The binder in this design run covers a largely hydrophobic patch on a thioredoxin family protein from Rhodospirillales. Isoleucine, leucine, valine and glutamine side chains project from a helical stretch, and a loop beside them presents an alanine and a tryptophan. The binder is a nanobody (VHH).

Target sequence: GGGSAAGSQAAPRAAPASSAPAGAAETTPWEPYSRQKFEALRAEGRPVFLNFTAAWCITCLVNEQVALNRPDVAAAFRTGDVTYLKGDWTNQDAEITAKLEEFGRSGVPLYVFYPAGRDSQPVVLPQLLTVDIVLGGIGAG

Starting nanobody: DVQLQESGGGLVQAGGSLRLSCAASGSIRRFFVMGWWRQAPGKEREFVARILVGEDTLLADSVKGRFTISIDSAENTLALQMNRLKPEDTAVYYCFAANGAIYWGQGTQVTVSS

Predicted starting complex, target first:
Amino acid sequence: GGGSAAGSQAAPRAAPASSAPAGAAETTPWEPYSRQKFEALRAEGRPVFLNFTAAWCITCLVNEQVALNRPDVAAAFRTGDVTYLKGDWTNQDAEITAKLEEFGRSGVPLYVFYPAGRDSQPVVLPQLLTVDIVLGGIGAG
Amino acid sequence: DVQLQESGGGLVQAGGSLRLSCAASGSIRRFFVMGWWRQAPGKEREFVARILVGEDTLLADSVKGRFTISIDSAENTLALQMNRLKPEDTAVYYCFAANGAIYWGQGTQVTVSS
Repeated sequence: GGGSAAGSQAAPRAAPASSAPAGAAETTPWEPYSRQKFEALRAEGRPVFLNFTAAWCITCLVNEQVALNRPDVAAAFRTGDVTYLKGDWTNQDAEITAKLEEFGRSGVPLYVFYPAGRDSQPVVLPQLLTVDIVLGGIGAG
Repeated sequence: DVQLQESGGGLVQAGGSLRLSCAASGSIRRFFVMGWWRQAPGKEREFVARILVGEDTLLADSVKGRFTISIDSAENTLALQMNRLKPEDTAVYYCFAANGAIYWGQGTQVTVSS
């Protein structure tokens, strides 16, 4: 179950963005995860990157700093028209819990890329991220 | 290699205060995040607080308003000020720090008697 909120490896292991900020080297723009938003994007065949995280998840914080928020990743998401959904599991939100369980997970982090296409197979990324791992996972690298 | 050492734990009556410190080998400025987790006997580890390099802080709801996390650059330490302690705060408190890898201290016992 949800015994350890930090997942199996403790060590190694929060508005919708209206638009990407203009003209600045920024964090990678994201929107809050919801089942409704995710299902709409899938029905449209839009590529989607899911980042399930929590404020207490140290690995999640490290992965955002060293990979997800790097300019190369932000650029790849823009080029690929990837919608980046971030799910905040700090308080074990039920919709996020259900999505984690779909992938056999009882904790965070979880990173999933859905390529374009309504019937595309999800790609589950490793729990420890680098820029190259993210770029490779989304087919940009 | 990174070594983290907690101090300041002990026995205190409910309503009392303790200040935990975490010293790091080398400069604390090399970490982008530091913080505290705790584990009570027979329970899973529980997030307490973390502080980012820009001094943005986050505390668990259960300790918000009672605990304060800070960095003392002059002493090269992370601190956790714990006020209005309750028996349910009894746990081993672990310091962590991260800079691409995650480092943990050995823990310090805090016991709050009723």

Numbering runs sequentially along each chain and follows no antibody scheme. All structures and binding changes described here come from computer prediction, and none has been measured.

At the start, the nanobody's F32, in CDR1, rests on the target's L61, V62 and Q65. Its F96 and I102, in CDR3, join framework W104 around the target's I58. On the target's loop, W56 meets framework residues W37 and F47, while A55 meets L58 of CDR2. Every mutation is in the nanobody, and each candidate is compared with the parent sequence, the best design up to that point.

## Candidate 1

With G100L and A101P, the predicted grip on the target is looser than before. In the parent, G100 of CDR3 grazes the target's V62 and V66, and A101 makes no steady contact. The variant cannot be placed with confidence. Replacing flexible glycine and adding rigid proline could reshape the loop, but the two effects cannot be separated here.

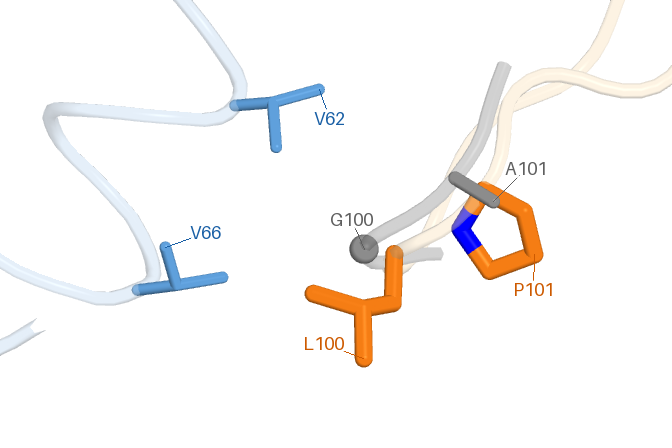
G100L and A101P near the target's V62 and V66, with old side chains gray, new ones orange and target residues blue. The close-ups each come from a single predicted structure, whose polar contacts are dashed; only those that persist from model to model count as bonds in the text.

## Candidate 2

The predicted outcome for F32L is a loss of affinity. The phenylalanine ring lies across the target's L61, V62 and Q65, and with leucine no reliable binding arrangement emerges. Leucine is hydrophobic but smaller, so in this parent it may cover too little of the helix.

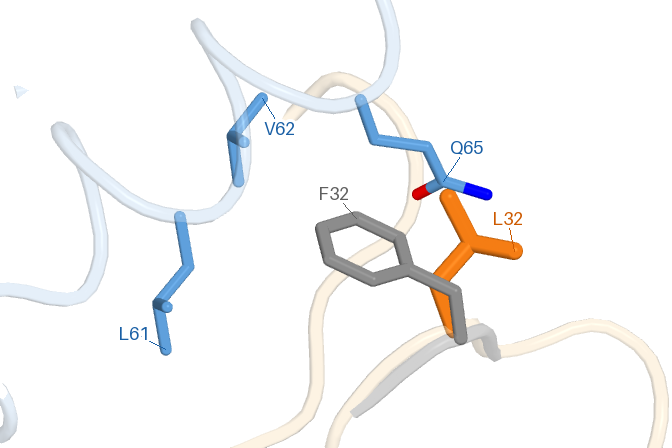
F32L laid onto the earlier pose, beside the target's L61, V62 and Q65.

## Candidate 3

Our calculations indicate that R50K disfavors complex formation. R50, in CDR2, only brushes the target's A55 and L61, yet lysine leaves the pose uncertain. The positive charge is retained, which suggests that arginine's reach or its flat, hydrogen-bonding guanidinium group matters.

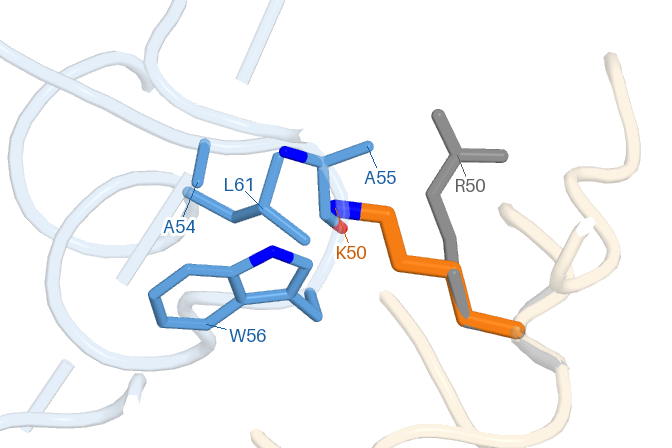
R50K laid onto the earlier pose, with the target's A54, A55, W56 and L61.

## Candidate 4

The variant carrying L58Y and N99T is predicted to hold the target more tightly. Leucine at nanobody position 58 meets only the target's A55, whereas tyrosine also reaches W56 and T90 as the pose shifts. In CDR3, N99 has no steady partner, and T99 lightly touches the target's Q65 and V66. The broad aromatic ring spanning the target's loops is a plausible source of the gain, though neither mutation is tested alone. Both enter the parent sequence.

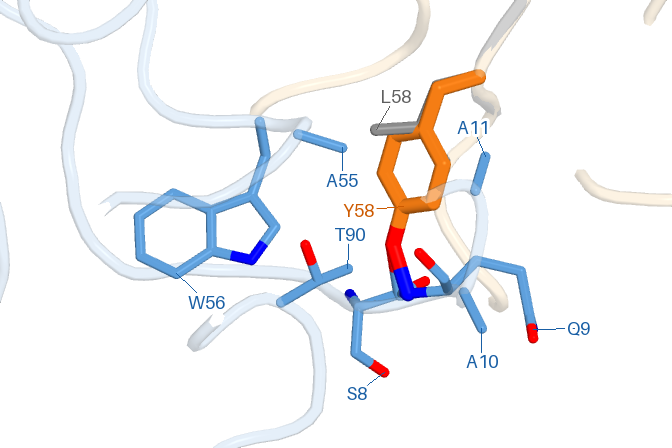
L58Y, with the old binder laid onto the new pose, near the target's A55, W56 and T90.

## Candidate 5

For F32M with Y58F, the prediction is a large loss of affinity. The parent's F32 lies on the target's L61, V62 and Q65, and its Y58 on A55, W56 and T90, but the variant has no dependable pose. Methionine trades a rigid ring for a flexible chain, and phenylalanine lacks tyrosine's hydroxyl. Either change could be responsible.

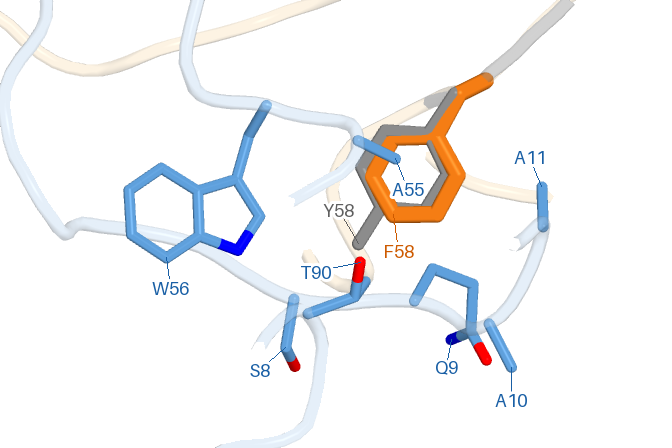
Y58F laid onto the earlier pose, facing the target's A55, W56 and T90.

## Candidate 6

Our calculations indicate that R50L with G100I strongly disfavors the complex. In the current parent, R50 forms a hydrogen bond to the backbone of the target's A55, while G100 skims V62 and V66. The variant cannot be positioned reliably. Leucine's side chain cannot supply that bond, and isoleucine, which branches close to the backbone, may also constrain CDR3.

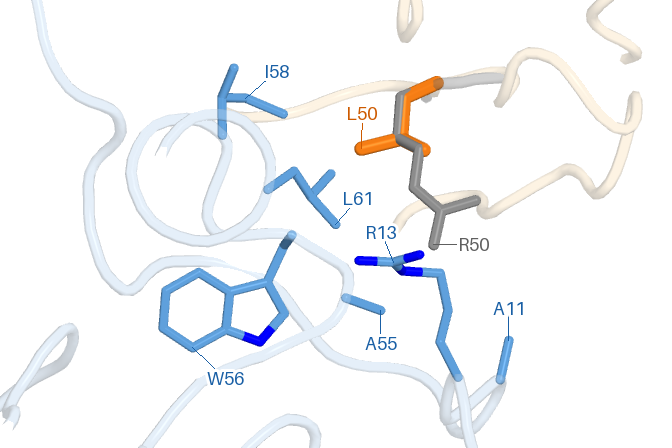
R50L laid onto the earlier pose, near the target's A55, W56, I58 and L61.

## Candidate 7

With F32T and Y58V, the modelled grip is far looser. Short, branched side chains replace both the ring on the target's helix and the ring on its loops, and the pose becomes uncertain. Threonine and valine probably cannot span the same surfaces.

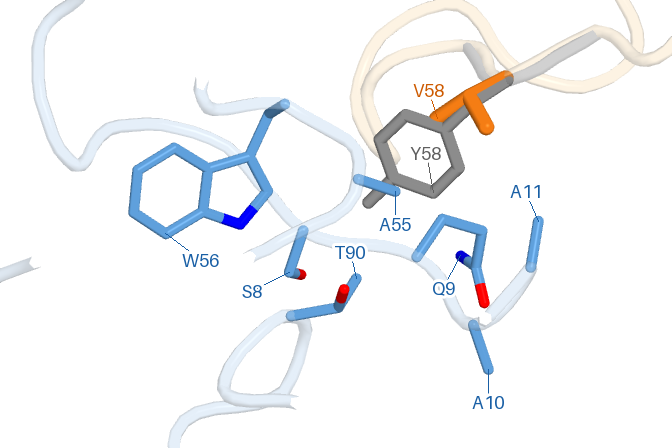
Y58V laid onto the earlier pose, opposite the target's A55, W56 and T90.

## Candidate 8

The predicted outcome for R50S with Y58T is a steep drop in affinity. Both original residues engage the target's A55, R50 by hydrogen bonding and Y58 by packing, and no trustworthy pose remains without them. Serine and threonine can form hydrogen bonds too, but are probably too short to stand in here.

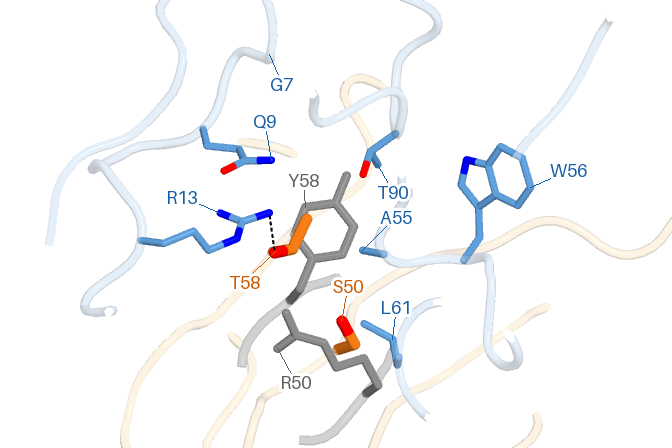
Y58T and R50S, with target residues including A55, W56, L61 and T90.

## Candidate 9

Together, F32H, Y58G and F96H are computed to weigh heavily against complex formation. Glycine removes the side chain that covers the target's loops, while the more polar histidine replaces phenylalanine both against L61, V62 and Q65 and against the target's I58. The binder's placement is unresolved, plausibly because so much hydrophobic packing is disturbed at once.

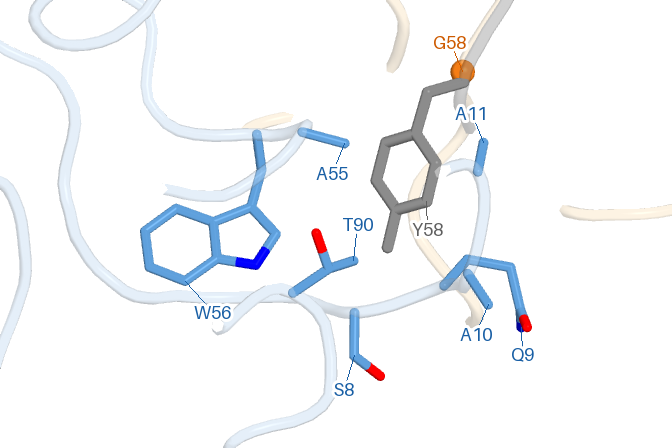
Y58G laid onto the earlier pose, by the target's A55, W56 and T90.

## Candidate 10

The variant with F32Y and L52Y has a much weaker predicted hold. In the parent, F32 packs against the target's L61, V62 and Q65, and L52 of CDR2 just reaches L61. No clear pose is found with the tyrosines. Both add bulk and a hydroxyl near the same leucine, so crowding is one possible explanation.

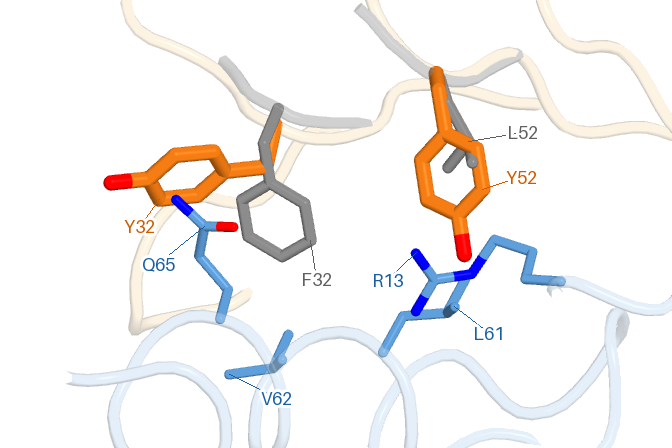
F32Y and L52Y laid onto the earlier pose, with the target's R13, L61, V62 and Q65.

## Candidate 11

For V33K, R50N and I102H, the expected result is a large loss of affinity. The parent's V33, in CDR1, grazes the target's L61, R50 bonds to the A55 backbone, and I102 sits on I58 and V62. The variant has no convincing placement. It shortens the hydrogen-bond donor and brings charged or polar groups to hydrophobic surfaces, any of which might be costly.

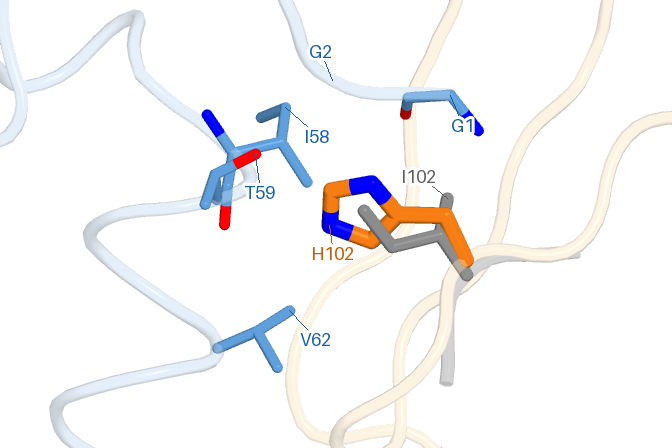
I102H laid onto the earlier pose, near the target's I58, T59 and V62.

## Candidate 12

Our calculations indicate that V53K with G100L favors complex formation. In CDR2, V53 has no steady contact, while the longer K53 brushes the target's Q65. L100 touches V62 and V66 only lightly, as glycine does. The pose shifts, however: F32 leaves the target's L61 and gains V66, while R50 and L52 settle against L61. This repacking may explain more than either new side chain's own contacts.

Both mutations are carried forward. G100L also appears in candidate 1, with proline beside it and a different parent, so a mutation's value is hard to judge apart from its company.

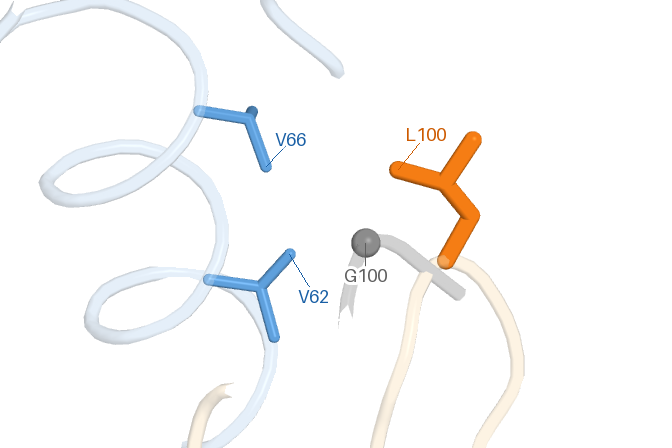
G100L beside the target's V62 and V66.

## Candidate 13

G54N tightens the predicted grip. Neither glycine nor asparagine at this CDR2 position makes steady contact with the target, so the contacts do not explain the gain. The mutation joins the parent sequence.

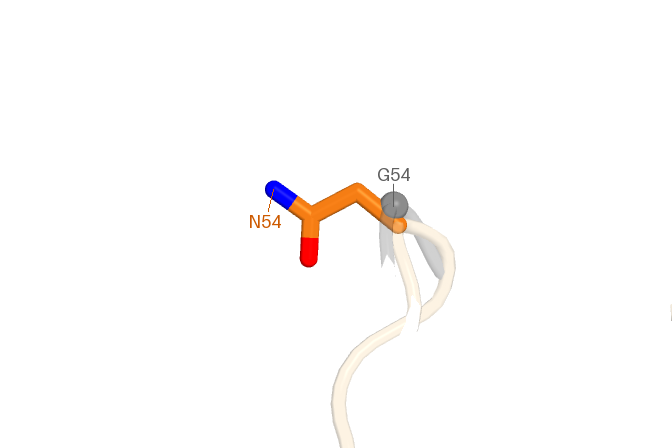
G54N, with no target residue close enough to be drawn.

## Candidate 14

The predicted outcome for F32E with F96L is reduced affinity. The parent's F32 packs on the target's V62, Q65 and V66, and its backbone hydrogen-bonds to Q65. Glutamate keeps the packing on Q65 and V66 but loses V62 and the bond. L96 still meets the target's I58, as F96 does, but the pose shifts and the nanobody's W104 loses its hold on that residue. A charge beside the valines and thinner cover around I58 could both contribute.

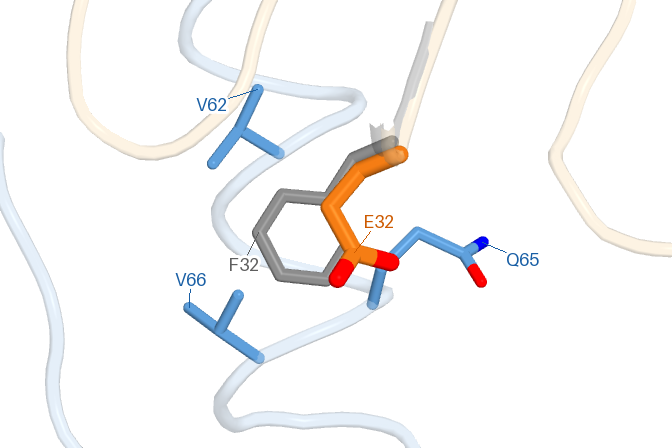
F32E next to the target's V62, Q65 and V66.

## Candidate 15

Our calculations indicate that F32L, D56E and T57I together favor the complex, and all are kept. L32 gives up phenylalanine's packing on the target's V62 and V66, but retains both the packing on Q65 and the backbone hydrogen bond to it. Nanobody positions 56 and 57, in CDR2, have no steady target contact before or after, so the contacts leave the gain unexplained.

F32L alone lowers predicted affinity in candidate 2. It may be tolerated here because R50 and L52 now cover the target's L61, or the accompanying mutations may offset a cost.

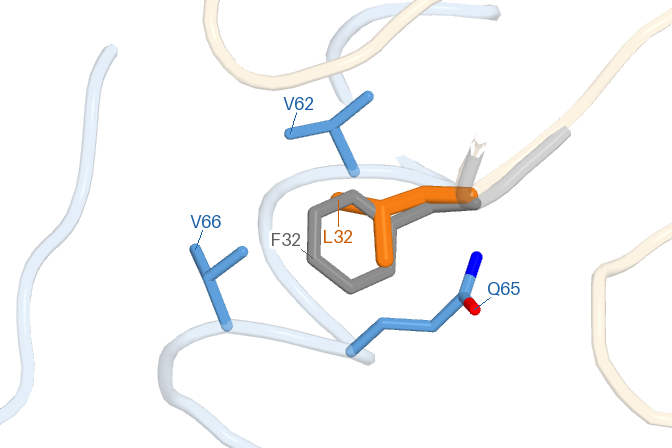
F32L, with the old binder laid onto the new pose, beside the target's V62, Q65 and V66.

## What the target asks of a binder

Candidate 15 is the best design overall, with a confidently modelled interface and predicted binding far better than at the start. It carries F32L, V53K, G54N, D56E, T57I, L58Y, N99T and G100L.

Final nanobody: DVQLQESGGGLVQAGGSLRLSCAASGSIRRFLVMGWWRQAPGKEREFVARILKNEEIYLADSVKGRFTISIDSAENTLALQMNRLKPEDTAVYYCFAATLAIYWGQGTQVTVSS

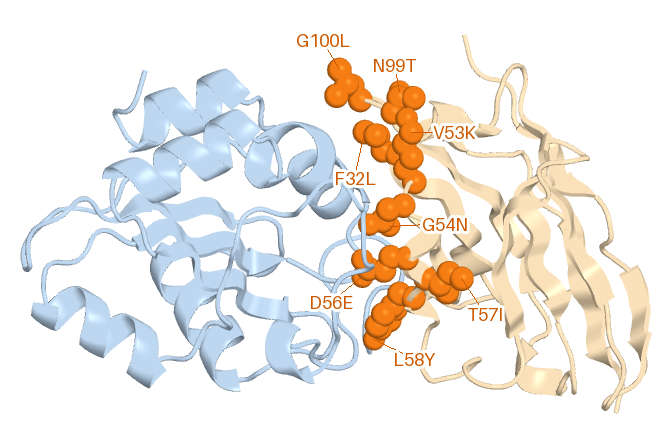
The final complex, with the target pale blue, the binder pale orange and side chains that differ from the start as orange spheres.

Along the target's helical stretch, the predictions favor hydrophobic cover: the nanobody's F96, I102 and W104 around I58, its L52 on L61, and its L100 on V66. Nanobody position 32 packs against the target's Q65 and bonds to it through the backbone. Phenylalanine suits that position in the earlier parents, and leucine is accommodated in the final setting.

On the target's loops, the predictions favor aromatic rings, with the nanobody's F47 on W56 and its Y58 on A55 and T90. Arginine at nanobody position 50 links the two regions, hydrogen-bonding to the A55 backbone while packing on L61.

The predictions argue against replacing R50, even with lysine. They also caution against replacing Y58, putting polar or charged side chains at nanobody positions 32, 96 or 102, and adding bulk at 52, although the evidence for each of these comes only from combined mutations.